Design review of a minibinder against a Chitinivorax PEP-CTERM protein-sorting domain-containing protein

Target sequence: MQVLKKTLTGAALATSLVLMSGITNAATYNVGELTKYTNVVIKPGINGDDTFADTFKFSVGEKFKLGASLAEINAAGLPNILNLDALSGNLYKLVNGSWTAMNLGTSLSGSGVLSGSFSSGVLEAGQYRLNISGILSGVFGGGYGLSLHANAVPEPSEYLMMLAGLGVIGYAVRRKRAQ

Starting binder, 75 residues: DDPPDILYNSLSSVQLKYVTLMILDMFLEQGVMGKEKVEELKKEAEKMSDRELARLIWEFYKFYMEWKKEKAANQ

The site is a largely hydrophobic surface. The binder's first helix lies against target Ala75, Leu78 and Ile81. Its second helix covers target Ile42, Pro44, Ile46 and Phe140, and its fourth meets target Ile81, Val139 and Phe140. All structures and binding effects here are model predictions, and experiments could show something different.

Flag on L7I/G34R: a possible large affinity gain over the start. Binder Ile7 keeps leucine's contacts with target Leu78 and Ile81 but leaves Ala75, while binder Arg34, in a loop, makes no lasting contact. The pose shifts, moving binder Gln15 from target Ile73 to Ile42 and parting binder Tyr61 from target Phe140. A beta-branched side chain may seat the first helix better, though neither replacement is isolated. Both carry forward.

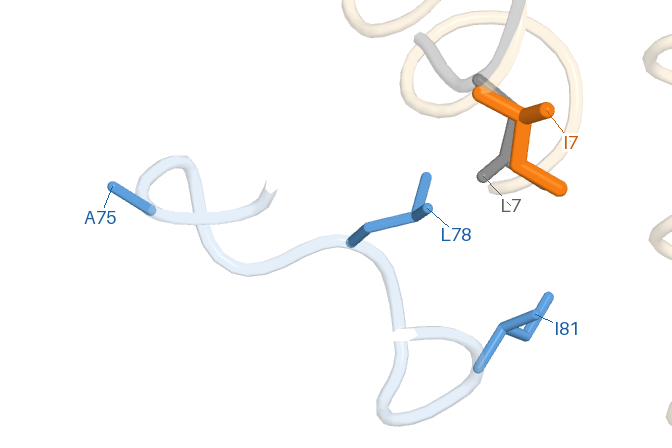
L7I beside target Ala75, Leu78 and Ile81, with the old side chain gray, the new one orange and target residues blue. Throughout, dashed lines are the polar contacts of just the one model drawn; only those that persist from model to model count as bonds in the text.

Swapping in I7L/Q30E is expected to leave a weaker binder than the best design so far. The pose moves, but binder Leu7 still meets target Leu78 and Ile81, and binder Glu30 still meets target Ile46. Leucine's shape or a charge beside a hydrophobic side chain could be responsible.

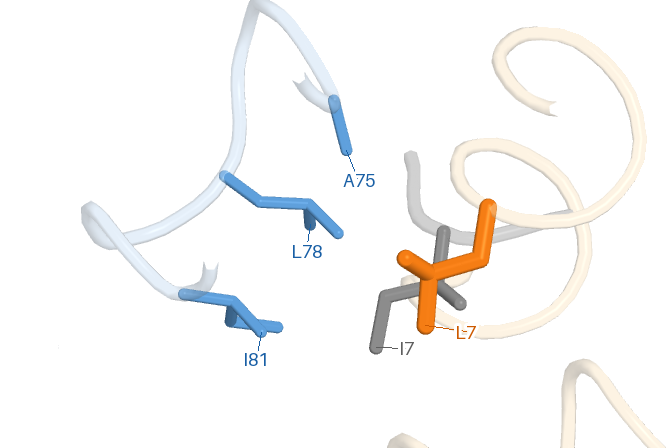
I7L with target Ala75, Leu78 and Ile81.

The model says Q15E/Q30H/F60P/F63T greatly weakens the interface, and it cannot place the binder with confidence. Binder Gln15, Gln30 and Phe60 previously touched target Ile42, Ile46 and Phe140 respectively, while binder Phe63 had no regular partner. Proline is a plausible culprit, since it removes an aromatic contact and tends to break helices.

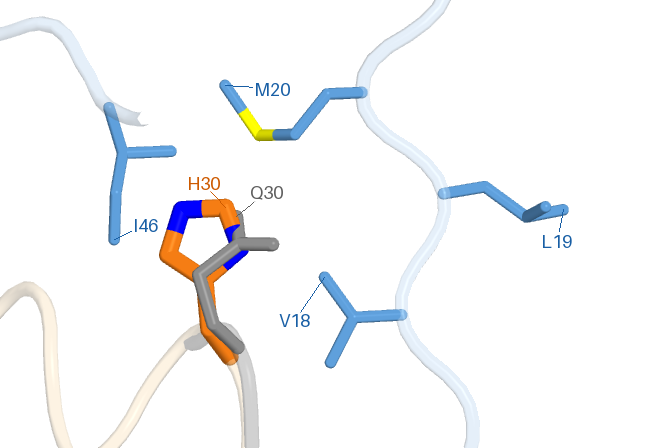
Q30H near target Val18, Leu19, Met20 and Ile46, with the variant laid onto the earlier pose.

P3K/Y18R/M26F/V32T raises a flag for a possible large affinity loss, again without a reliable pose. Binder positions 3 and 32 had no stable contacts. Arginine, however, brings charge where binder Tyr18 covered target Ile42, and a rigid ring may fit poorly where flexible binder Met26 lay across target Pro44, Gly45 and Phe140.

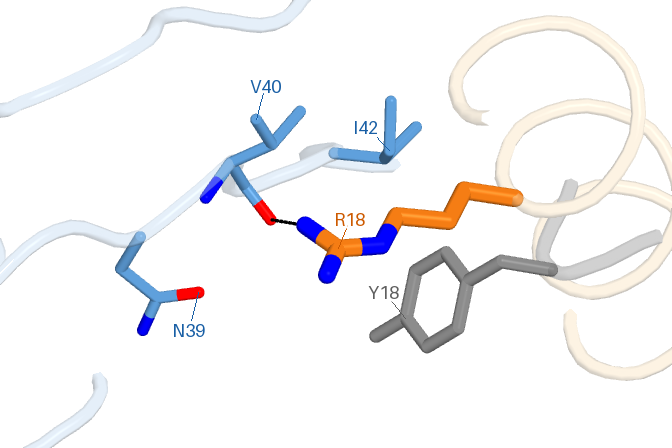
Y18R with target Asn39, Val40 and Ile42.

Swapping in I23L/K37N/F63Y/K71I is predicted to give a much weaker binder whose placement is uncertain. Of the replaced binder residues, only Ile23 consistently touched the target, at Phe140. That contact may be sensitive to shape, but the other replacements could act through the binder's fold.

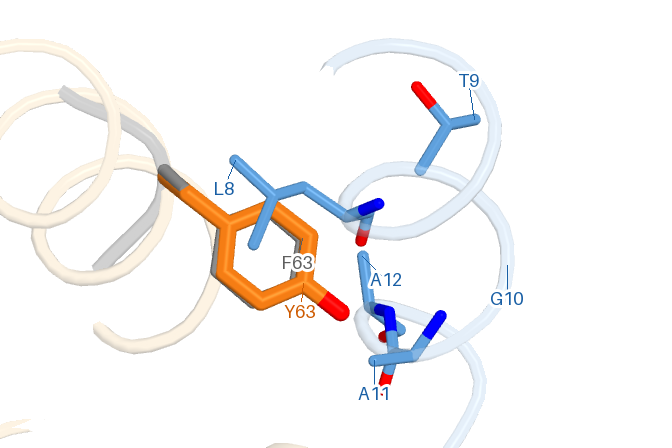
F63Y near target Leu8, Thr9, Gly10, Ala11 and Ala12, with the variant laid onto the earlier pose.

According to the model, I23V/M33I weakens the interface sharply. Binder Val23 still reaches target Phe140, and loop position 33 stays out of contact. In the shifted pose, binder Tyr61 and Met65 gain target Phe140 and Val139 respectively, but binder Ile7 loses target Ile81 and binder Tyr64 loses target Ile46. The smaller valine may let the helices settle differently around the target's ring.

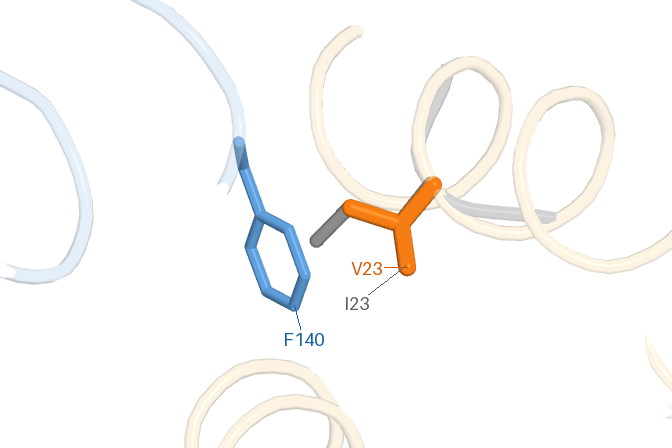
I23V at target Phe140, with the old binder laid onto the new pose.

Flag on I57T/F63Y: a possible affinity loss. Binder Ile57, in the fourth helix, rested against target Ile81, which the smaller, polar threonine only grazes as the pose shifts. Binder position 63 has no persistent contact with either ring. Reduced hydrophobic cover for target Ile81 is the likelier explanation.

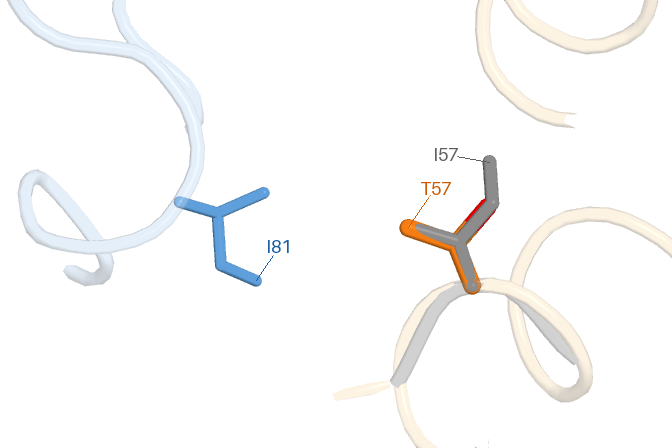
I57T at target Ile81, with the old binder laid onto the new pose.

Swapping in S12N/V14E/Q30T/D50H is expected to make a stronger binder. Binder Thr30 keeps glutamine's contact with target Ile46 and adds target Met20, while the other replaced positions remain out of contact. The pose adjusts, and binder Met22 leaves target Phe140. Threonine's methyl group may suit these hydrophobic neighbours, but the credit belongs to the set, which becomes the best design so far.

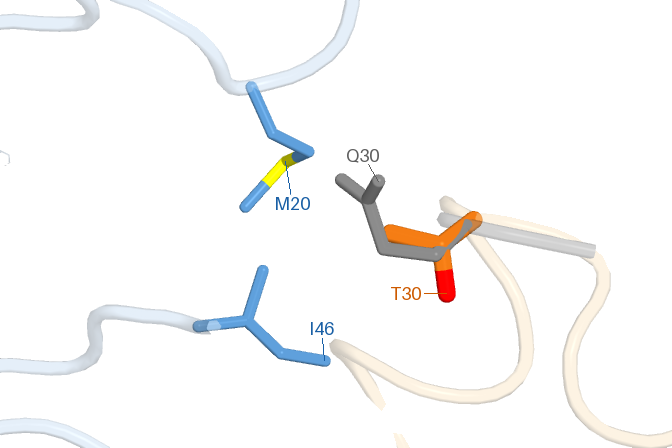
Q30T with target Met20 and Ile46, the old binder laid onto the new pose.

The model says I6L/L16K leaves the interface about as strong as before. Binder Ile6 sat against target Ala76, which leucine merely brushes in a shifted pose, and binder position 16 has no regular partner either way. That alanine contact may matter little. Neither replacement is kept.

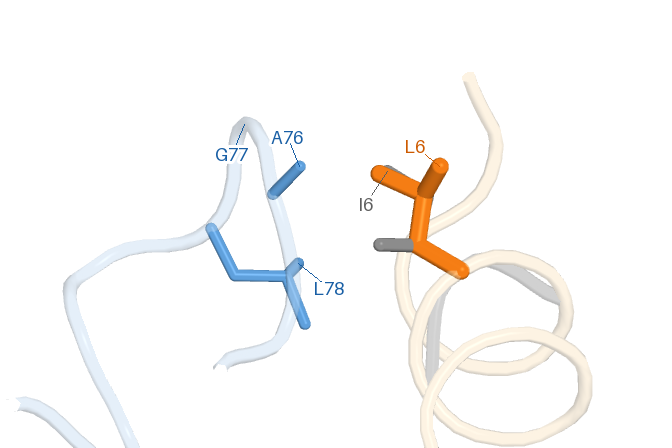
I6L near target Ala76, Gly77 and Leu78, with the old binder laid onto the new pose.

The flag on N12V/Y18W/E29L/K68R is a possible large drop in affinity. Binder Trp18 retains target Ile42, binder Leu29 newly reaches target Leu17 and Val18, and binder Arg68 keeps lysine's hydrogen bond to target Asn47, though not its packing. Binder position 12 remains unengaged. The pose moves, however, separating binder Ile7 from target Ile81 and binder Ser10 from target Ala75. New hydrophobic contact apparently fails to compensate for a loosened first helix.

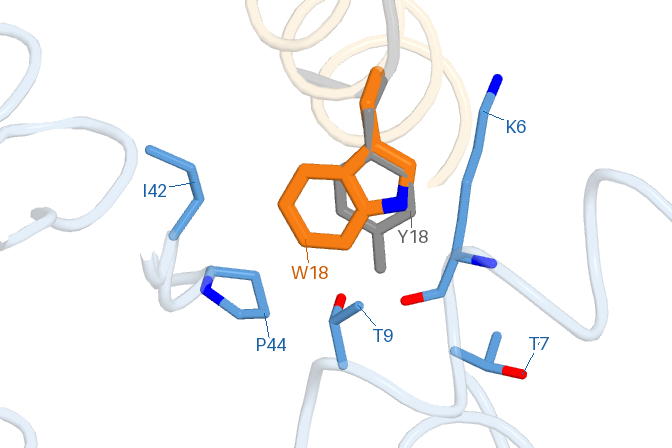
Y18W with target Lys6, Thr7, Thr9, Ile42 and Pro44, the old binder laid onto the new pose.

Swapping in P3L/S10N/Q15R/V19L is predicted to leave a weaker binder. Binder Leu3 finds target Ser69, Leu146 and Ser147, binder Arg15 adds target Val40 to Ile42, and binder Leu19 trades target Ile42 for Leu82. Binder Asn10 loses serine's contact with target Ala75 and its hydrogen bond to the Ala76 backbone. Binder Ile7, Met22 and Met26 also lose target Ile81, Ile42 and Phe140 respectively. The larger side chains seem to gain new partners by displacing the binder from central ones.

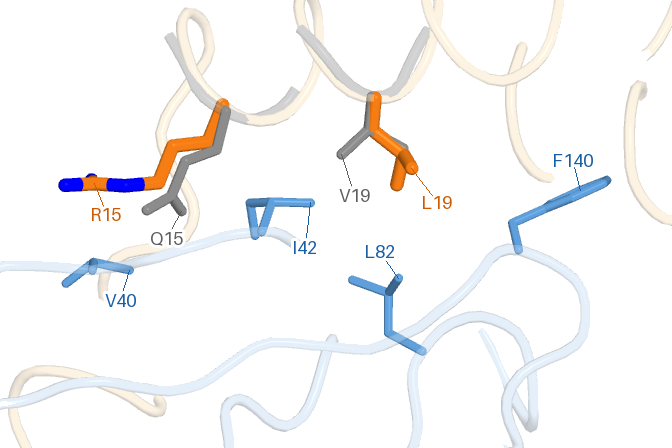
Q15R/V19L with target Val40, Ile42, Leu82 and Phe140, the old binder laid onto the new pose.

The model says I6R/Y18G/K42R/F60Y weakens the interface greatly. Binder Gly18 gives up tyrosine's contact with target Ile42, and binder Tyr60 only skims target Phe140, which phenylalanine met closely. Binder position 6 moves from target Ala76 to Leu78, while binder position 42 stays clear. Although binder Met22 regains target Phe140, weakened aromatic packing and glycine's poor helix propensity could explain the loss.

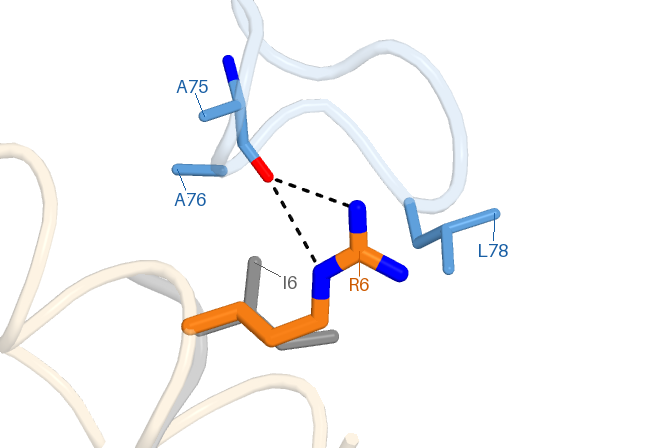
I6R near target Ala75, Ala76 and Leu78, with the old binder laid onto the new pose.

Flag on S10W/M26Y/E29I/W58Y: a possible large affinity loss, with no dependable pose. Binder Glu29 and Trp58 had little or no target contact. Tryptophan may crowd the spot where binder Ser10 hydrogen-bonded to the backbone of target Ala76. Tyrosine, like phenylalanine earlier, may be too rigid to follow binder Met26 across target Pro44, Gly45, Ile46 and Phe140.

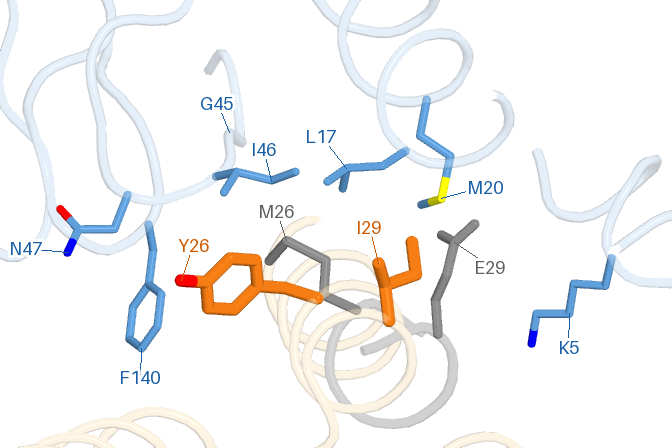
M26Y/E29I with target Lys5, Leu17, Met20, Gly45, Ile46, Asn47 and Phe140.

Swapping in I7L/N9D is expected to leave a far weaker binder. Binder position 7 still meets target Ile81, and binder position 9 has no lasting partner before or after. The pose shifts and binder Ser10 loses target Ala75, suggesting a less well seated first helix, though that seems a small change for so large an effect.

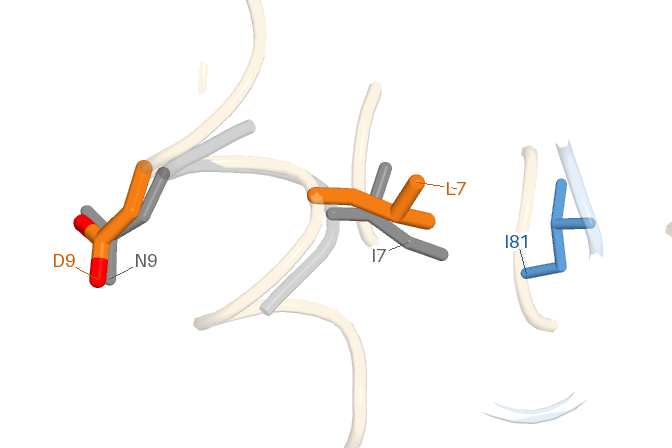
I7L/N9D near target Ile81, with the old binder laid onto the new pose.

By the model's estimate, I7L/N12S weakens the interface severely. Binder Leu7 makes only glancing contact with target Ala75 and Ile81, where isoleucine sat firmly on Ile81, and binder position 12 stays unengaged. Binder Ser10 loses target Ala75, and binder Gln15 loses target Ile42. Every return to leucine has fared worse, which points toward isoleucine, although each came with another replacement.

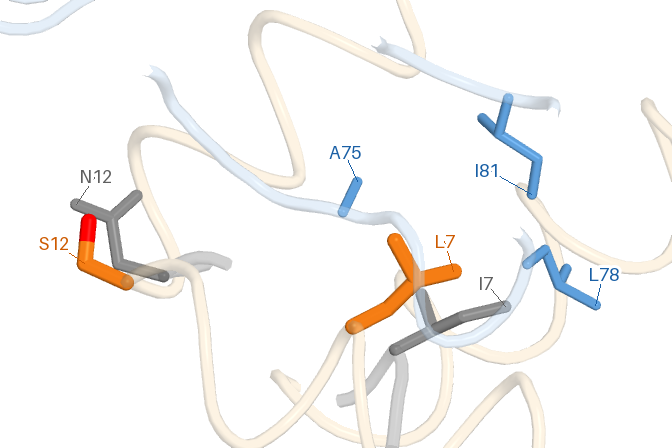
I7L/N12S near target Ala75, Leu78 and Ile81.

D2E/P3T is flagged for a possible large affinity loss. Binder position 2 has no regular contact, and threonine loses only binder Pro3's faint touch on target Leu78. The pose shifts, taking binder Gln15 off target Ile42. These contacts hardly explain the size of the loss, though proline may help organize the start of the first helix.

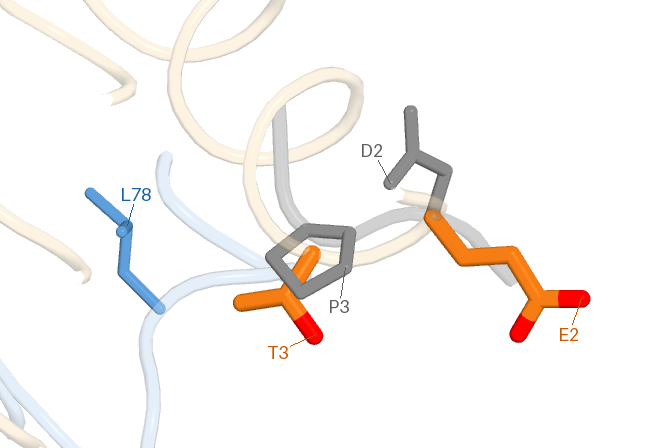
D2E/P3T near target Leu78.

Swapping in I6L/E40K is predicted to give a stronger binder. Binder Leu6 lightly brushes target Ala76, Gly77, Leu78 and Pro79, in place of isoleucine's closer contact with Ala76. Binder position 40, in the third helix, stays away from the target. The pose shifts, and binder Tyr64 loses a hydrogen bond to target Asn47. The contacts do not explain the gain. Since I6L was neutral alongside L16K, the accompanying replacement appears to matter. Both are kept.

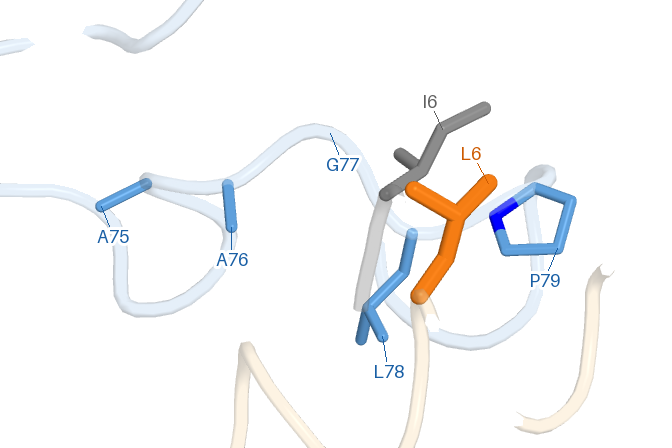
I6L beside target Ala75, Ala76, Gly77, Leu78 and Pro79.

This variant is the best overall, with a confidently modelled interface and much stronger predicted binding than the start. It carries I6L/L7I/S12N/V14E/Q30T/G34R/E40K/D50H.

Final sequence: DDPPDLIYNSLNSEQLKYVTLMILDMFLETGVMRKEKVEKLKKEAEKMSHRELARLIWEFYKFYMEWKKEKAANQ

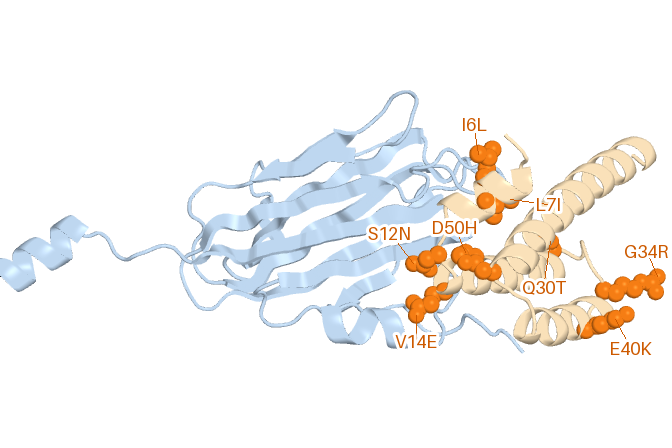
The whole final complex, with the target pale blue, the binder pale orange and side chains that differ from the start as orange spheres.

The predictions favor closely fitted hydrophobic cover for this target. Its Phe140 is surrounded by binder Ile23, Met26, Phe27, Phe60 and Tyr64. Its Ile42 takes binder Gln15, Tyr18, Val19 and Met22, and its Ile81 takes binder Ile7, Ile57 and Tyr61, with both fourth-helix tyrosines also covering target Val139. The favored binder has isoleucine at 7, 23 and 57, flexible methionine at 26, tyrosine at 18 and phenylalanine at 60. It also keeps a small serine at 10 beside target Leu78 and a compact, uncharged threonine at 30 beside target Ile46.

The predictions disfavor rings at binder positions 10 and 26, glycine or proline within the contacting helices, replacing binder Pro3, and added bulk that wins peripheral contacts at the expense of central ones. Because every variant combines replacements, these single-position preferences remain inferences.